Side-chain changes in a minibinder for a Zn-ribbon motif protein

The starting design was a helical minibinder of 94 residues, modelled with its first two helices and the loop between them against a Zn-ribbon motif protein.

Target sequence: MAKPNKKGPTKTVDVLCAGCKTQLFKYRKGGKGALVKCFKERITKDFTNEPCICPQCKVQFARDTLVRGTPAYKMIGGKVTAK

Starting design: SRILRLLRILNYYLKTIYKNPKRSKKTARYYYNEFMKTIYKLKKKTKKEKNKKLKIKLIKLIKILKKIKFKTLYKKRKIAKIYIKKIKIVIKIQ

From the binder's first helix, R2 hydrogen-bonded to the backbone of target R68, while R5, R8 and I9 gathered around target E41, and Y12 lay against target K40, I43 and D46. Binder R23, in the loop, reached target T48 and N49. From the second helix, T27 met target E50, Y30 met target P51 and D64, and K41 hydrogen-bonded to the backbone of target G69.

All structures, and every verdict on whether a change helped binding, were computed rather than measured. Each variant was made from the running best, initially the starting design, and compared with it.

The variant with Y to F at position 13 and K to Q at position 22 showed much poorer predicted binding. Binder Y13 had only grazed target K40 and P71, and binder K22 had grazed target N49. The variant could not be placed reliably on the target, and such faint contacts did not reveal whether the lost hydroxyl or the lost charge mattered more.

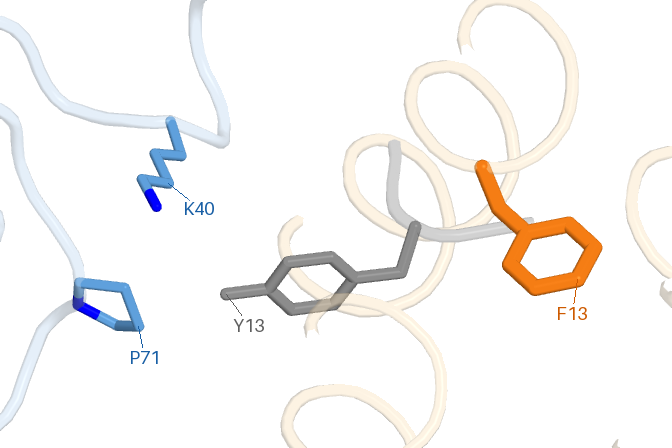
Y to F at position 13, overlaid on the earlier pose near target K40 and P71, with the old side chain gray, the new one orange and target residues blue. These views use one predicted model apiece and draw its polar contacts as dashes; the description keeps to bonds found in a majority of the models.

For the binder carrying R to E at position 8, predicted association was strongly disfavored relative to the running best. Binder R8 had rested against target E41, though near the like charge of target R28. No dependable pose emerged, but placing one carboxylate beside another probably cost more than relieving the repulsion with R28 gained.

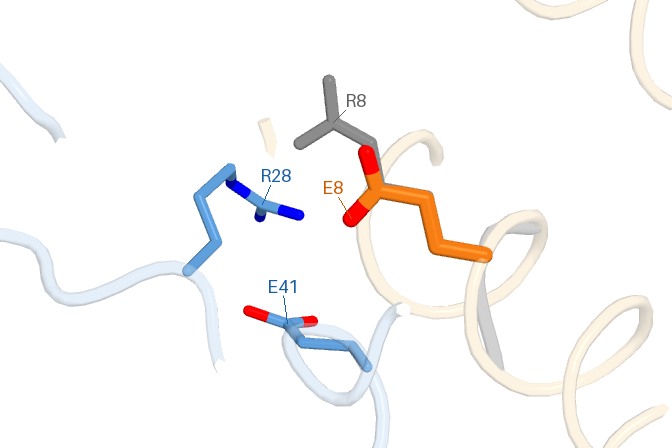
R to E at position 8, overlaid on the earlier pose near target R28 and E41.

Changing R to Q at position 8 and Y to N at position 13 sharply reduced predicted affinity. Neutral amides replaced both the positive charge beside target E41 and the ring near target K40 and P71. The complex became uncertain, and either change could have been responsible.

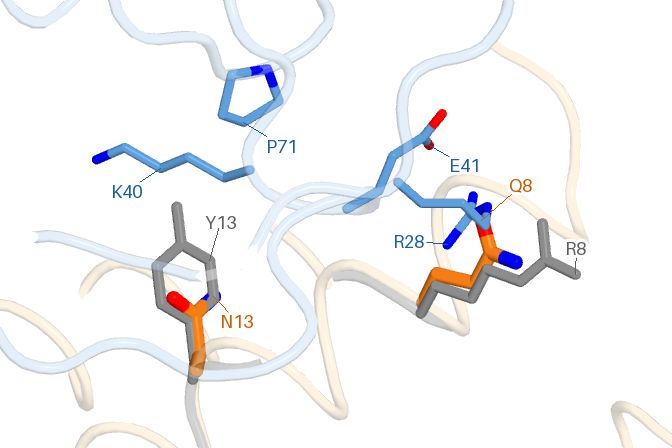
R to Q at position 8 and Y to N at position 13, overlaid on the earlier pose near target R28, K40, E41 and P71.

Under R to K at position 2 and R to L at position 23, modelled binding was far worse, with no settled pose. The two arginines had hydrogen-bonded to the target backbone, at R68 and T48 respectively. Lysine keeps the charge with less reach, and leucine has no side-chain donor, so both bonds may have suffered.

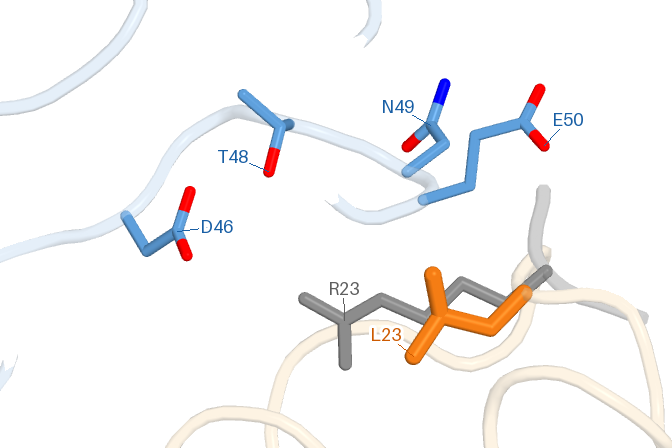
R to L at position 23, overlaid on the earlier pose near target D46, T48, N49 and E50.

The variant with I to N at position 9 showed much weaker predicted binding. Binder I9 had nestled against target E41 and P71. Although the new arrangement was unresolved, a polar amide seemed a poor replacement for hydrocarbon next to a proline ring.

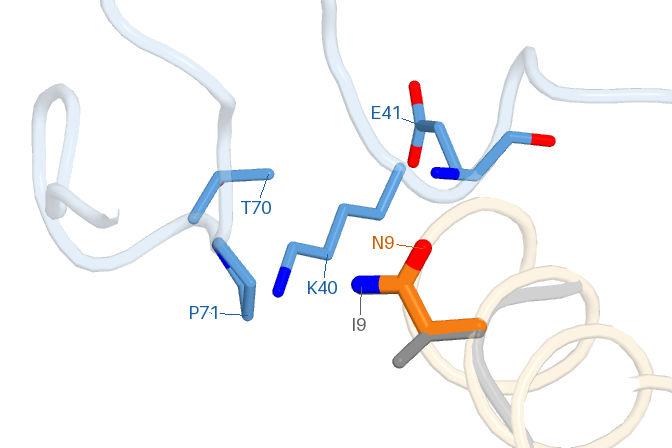
I to N at position 9, overlaid on the earlier pose near target K40, E41, T70 and P71.

For the binder carrying K to R at position 22 and Y to F at position 30, predicted association was disfavored, though less severely than in the preceding variants. Binder Y30 had leaned on target P51 and hydrogen-bonded to target D64, and phenylalanine keeps the ring but cannot form that bond. With an uncertain pose and a second change near target N49, the hydroxyl remained only a suspect.

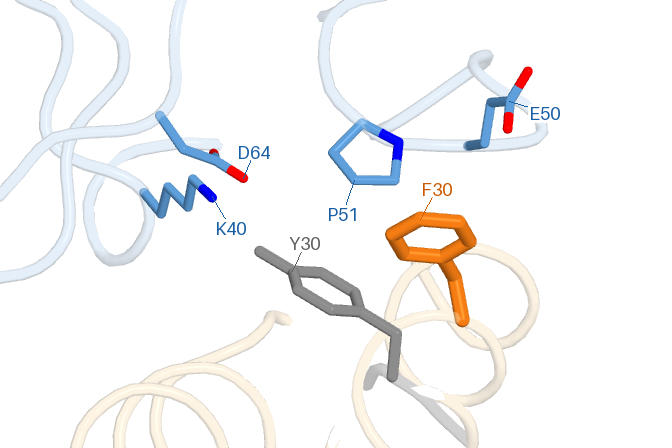
Y to F at position 30, with target K40, E50, P51 and D64.

Substituting Y to N at position 30 greatly reduced predicted affinity and left the placement unclear. Asparagine can hydrogen-bond, but it was probably too short to reach target D64 and too small to cover target P51 as tyrosine had.

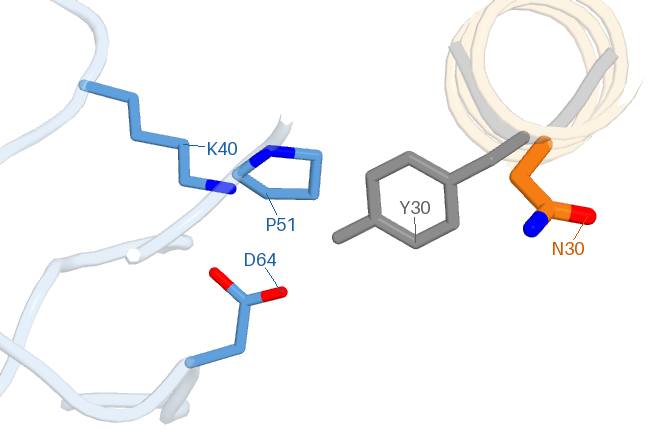
Y to N at position 30, overlaid on the earlier pose near target K40, P51 and D64.

Under Y to P at position 30, computed binding was far worse, and no credible complex was obtained. Proline offers neither an aromatic face for target P51 nor a donor for target D64. Lacking a backbone NH, it may also have disturbed the binder's second helix.

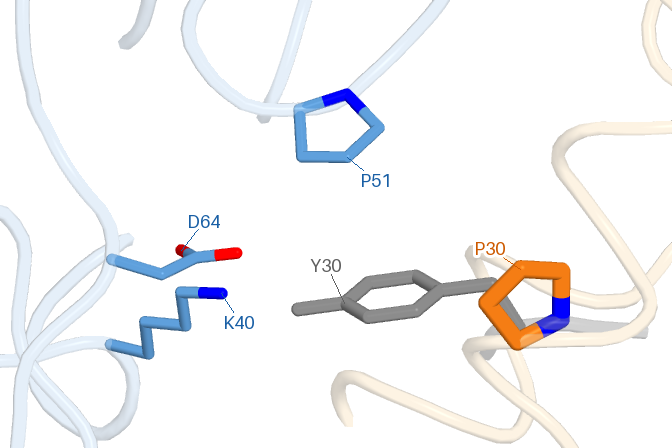
Y to P at position 30, overlaid on the earlier pose near target K40, P51 and D64.

The variant with K to Y at position 22 showed much poorer predicted binding and no reliable pose. This loop lysine had merely brushed target N49, so its contacts did not explain the size of the loss. A peripheral residue was evidently not always safe to change.

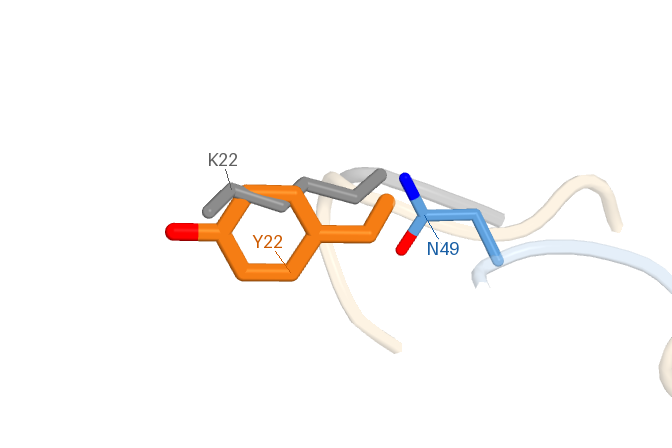
K to Y at position 22, overlaid on the earlier pose near target N49.

For the binder carrying L to Y at position 6, predicted association was favored, and this variant became the running best. The leucine had made no consistent contact, and the tyrosine only just reached target G69. Elsewhere, binder Y12 gained a hydrogen bond to target Y73 and binder Y13 gained one to target K40, while binder T27 lost its contact with target E50. The larger ring may have helped indirectly, by adjusting how the first helix sat.

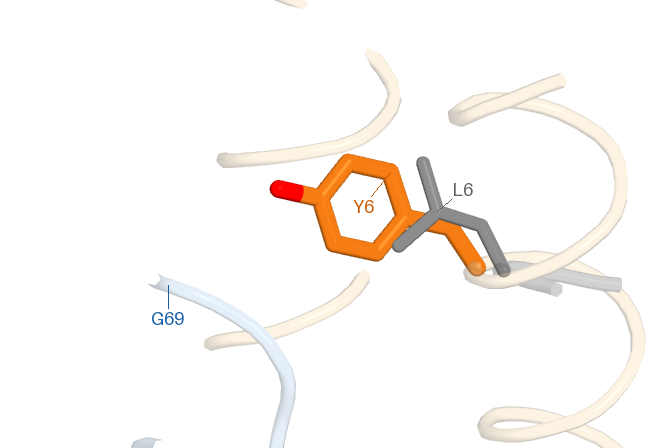
L to Y at position 6, with target G69.

Substituting Y to H at position 13 steeply lowered predicted affinity, leaving no trustworthy pose. In the running best, binder Y13 both lay against target K40 and hydrogen-bonded to it. Histidine is aromatic and polar but shorter, which suggested that the position needed tyrosine's full reach.

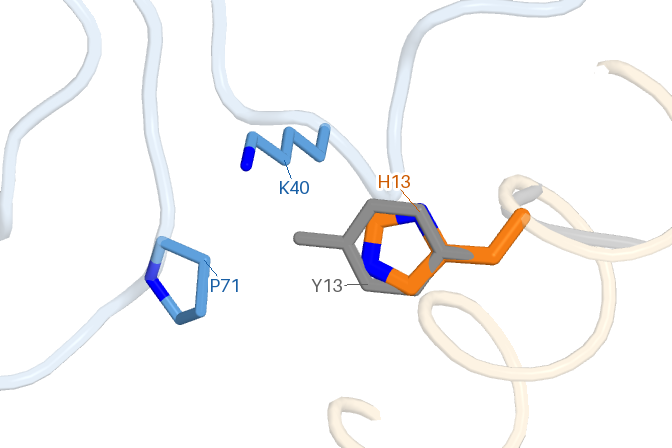
Y to H at position 13, overlaid on the earlier pose near target K40 and P71.

Under R to L at position 5 and R to N at position 8, modelled binding was much worse and the arrangement indeterminate. Both arginines had flanked target E41, and binder R5 by then also hydrogen-bonded to target T70. Removing two positive charges from an acidic site was a plausible cause, though their shares could not be separated.

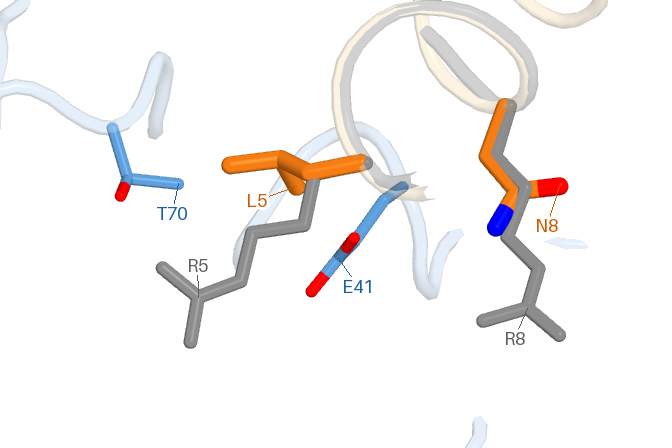
R to L at position 5 and R to N at position 8, overlaid on the earlier pose near target E41 and T70.

The variant with Y to R at both positions 12 and 30 showed far poorer predicted binding and could not be positioned with confidence. Binder Y12 had fitted against target K40, I43 and D46, with hydrogen bonds to D46 and Y73, while binder Y30 had spanned target P51 and D64. Arginine could in principle pair with either aspartate, but charge apparently could not replace what the two rings supplied.

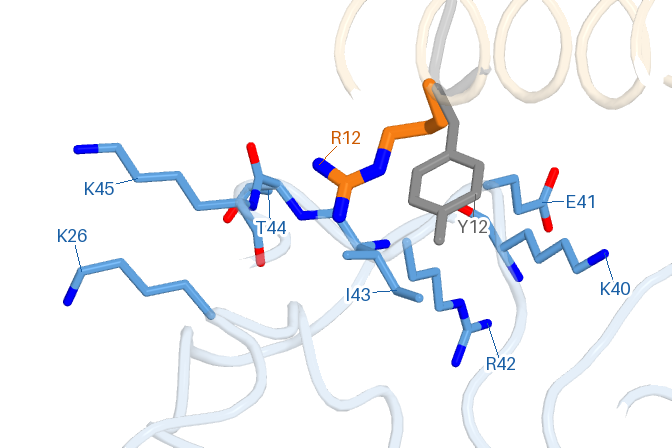
Y to R at position 12, overlaid on the earlier pose near target K40, I43 and neighboring residues.

For the binder carrying I to V at position 9 and T to N at position 16, predicted association was favored, and both changes were carried forward. Valine preserved the contacts with target E41 and P71, consistent with a need for a nonpolar side chain there. Asparagine skimmed target D46 as threonine had. These unchanged contacts neither explained the gain nor showed which change produced it.

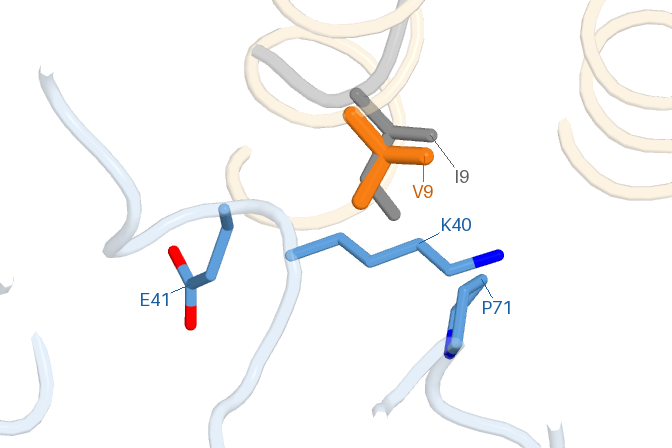
I to V at position 9, with target K40, E41 and P71.

Changing K to Y at position 41 and V to I at position 90 enhanced predicted affinity, giving a new running best. At this stage binder K41 made only glancing contact with target L66, whereas the tyrosine settled against it, as suits a ring beside a hydrophobic side chain. Position 90, in the binder's fifth helix, had no lasting target contact before or after. The new packing was the likelier cause, but it was not tested alone.

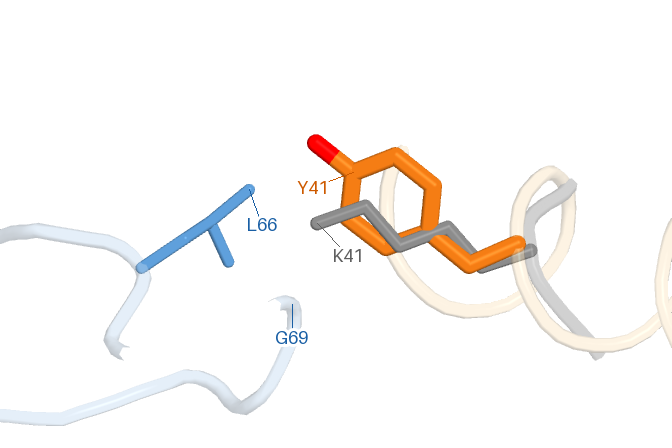
K to Y at position 41, with target L66 and G69.

Under E to K at position 34, computed binding was better, and the change joined the running best. Binder E34, in the second helix, had sat close to the equally negative target D64. Lysine formed a salt bridge with that aspartate, so the gain most likely came from turning a repulsion into an attraction.

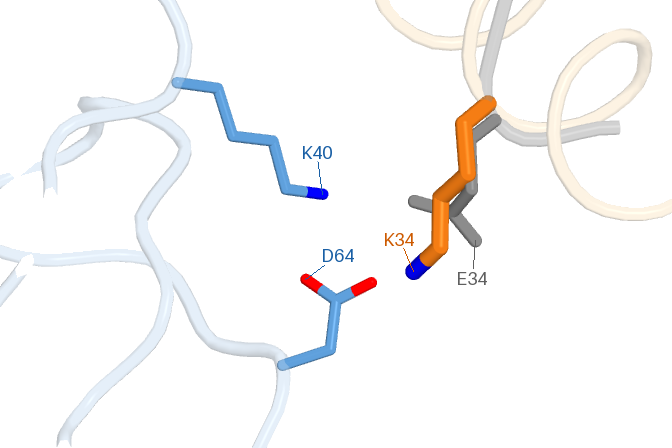
E to K at position 34, with target K40 and D64.

The variant with Y to Q at position 13 and K to H at position 22 showed much poorer predicted binding, without a convincing pose. It gave up the tyrosine bonded to target K40 and the lysine near target N49. Each position had already proved sensitive to a single change, so either could have accounted for the loss.

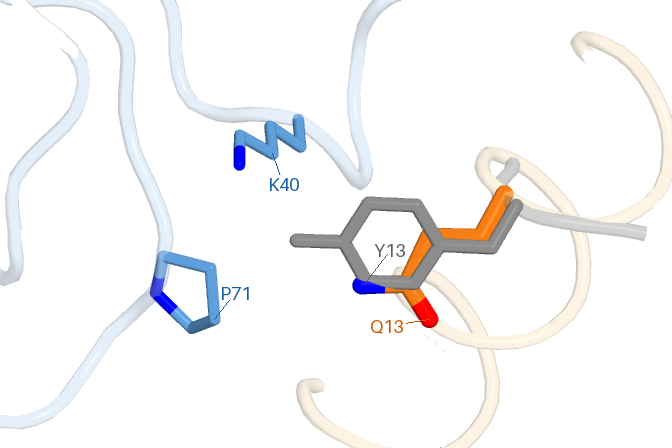
Y to Q at position 13, overlaid on the earlier pose near target K40 and P71.

For the binder carrying Y to H at position 12, predicted association was strongly disfavored, and the pose was unresolved. The smaller ring probably could not cover target K40 and I43 while also reaching target D46 and Y73, to which the tyrosine had hydrogen-bonded.

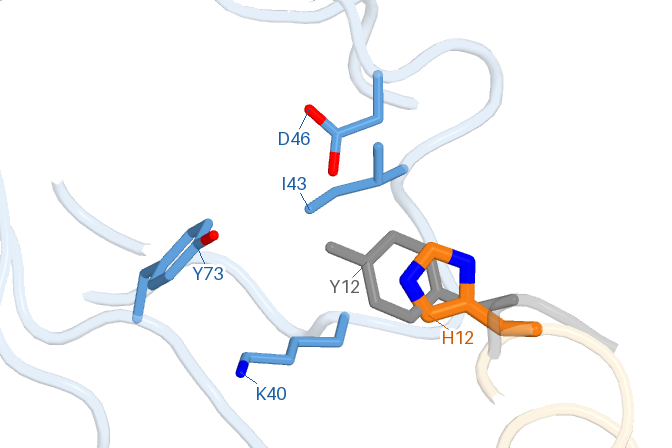
Y to H at position 12, overlaid on the earlier pose near target K40, I43, D46 and Y73.

The overall best design therefore carried Y6, V9, N16, K34, Y41 and I90. Its predicted binding was far better than that of the starting design, and its interface was modelled with confidence. In that model, binder Y6 hydrogen-bonded to the backbone of target G69 and rested on target P71, while binder R8 and R23 formed salt bridges with target E41 and D46, respectively.

Final design: SRILRYLRVLNYYLKNIYKNPKRSKKTARYYYNKFMKTIYYLKKKTKKEKNKKLKIKLIKLIKILKKIKFKTLYKKRKIAKIYIKKIKIIIKIQ

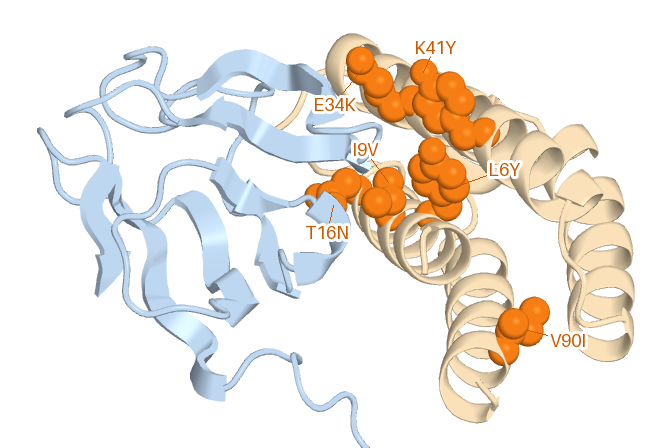
The whole final complex, with the target pale blue, the binder pale orange and side chains that differ from the start as orange spheres.

The predictions favored a binder that met this target's acidic residues with positive charge: arginine at position 8 for E41, and lysine at position 34 for D64. They favored tyrosine where a ring and a hydroxyl could both serve, at position 12 for target K40, I43, D46 and Y73, at 13 for K40, at 30 for P51 and D64, and at 6 for G69 and P71. Position 9 suited a branched nonpolar side chain beside target P71. Tyrosine at 41, against target L66, and the arginines at 2, 5 and 23 also carried the modelled interface, although they were tested only in paired changes.

The predictions argued against acidic side chains facing target E41 or D64, a polar amide at binder position 9, and smaller or charged replacements for the tyrosines at 12, 13 and 30. They also favored leaving binder K22 in place, despite how little of the target it touched.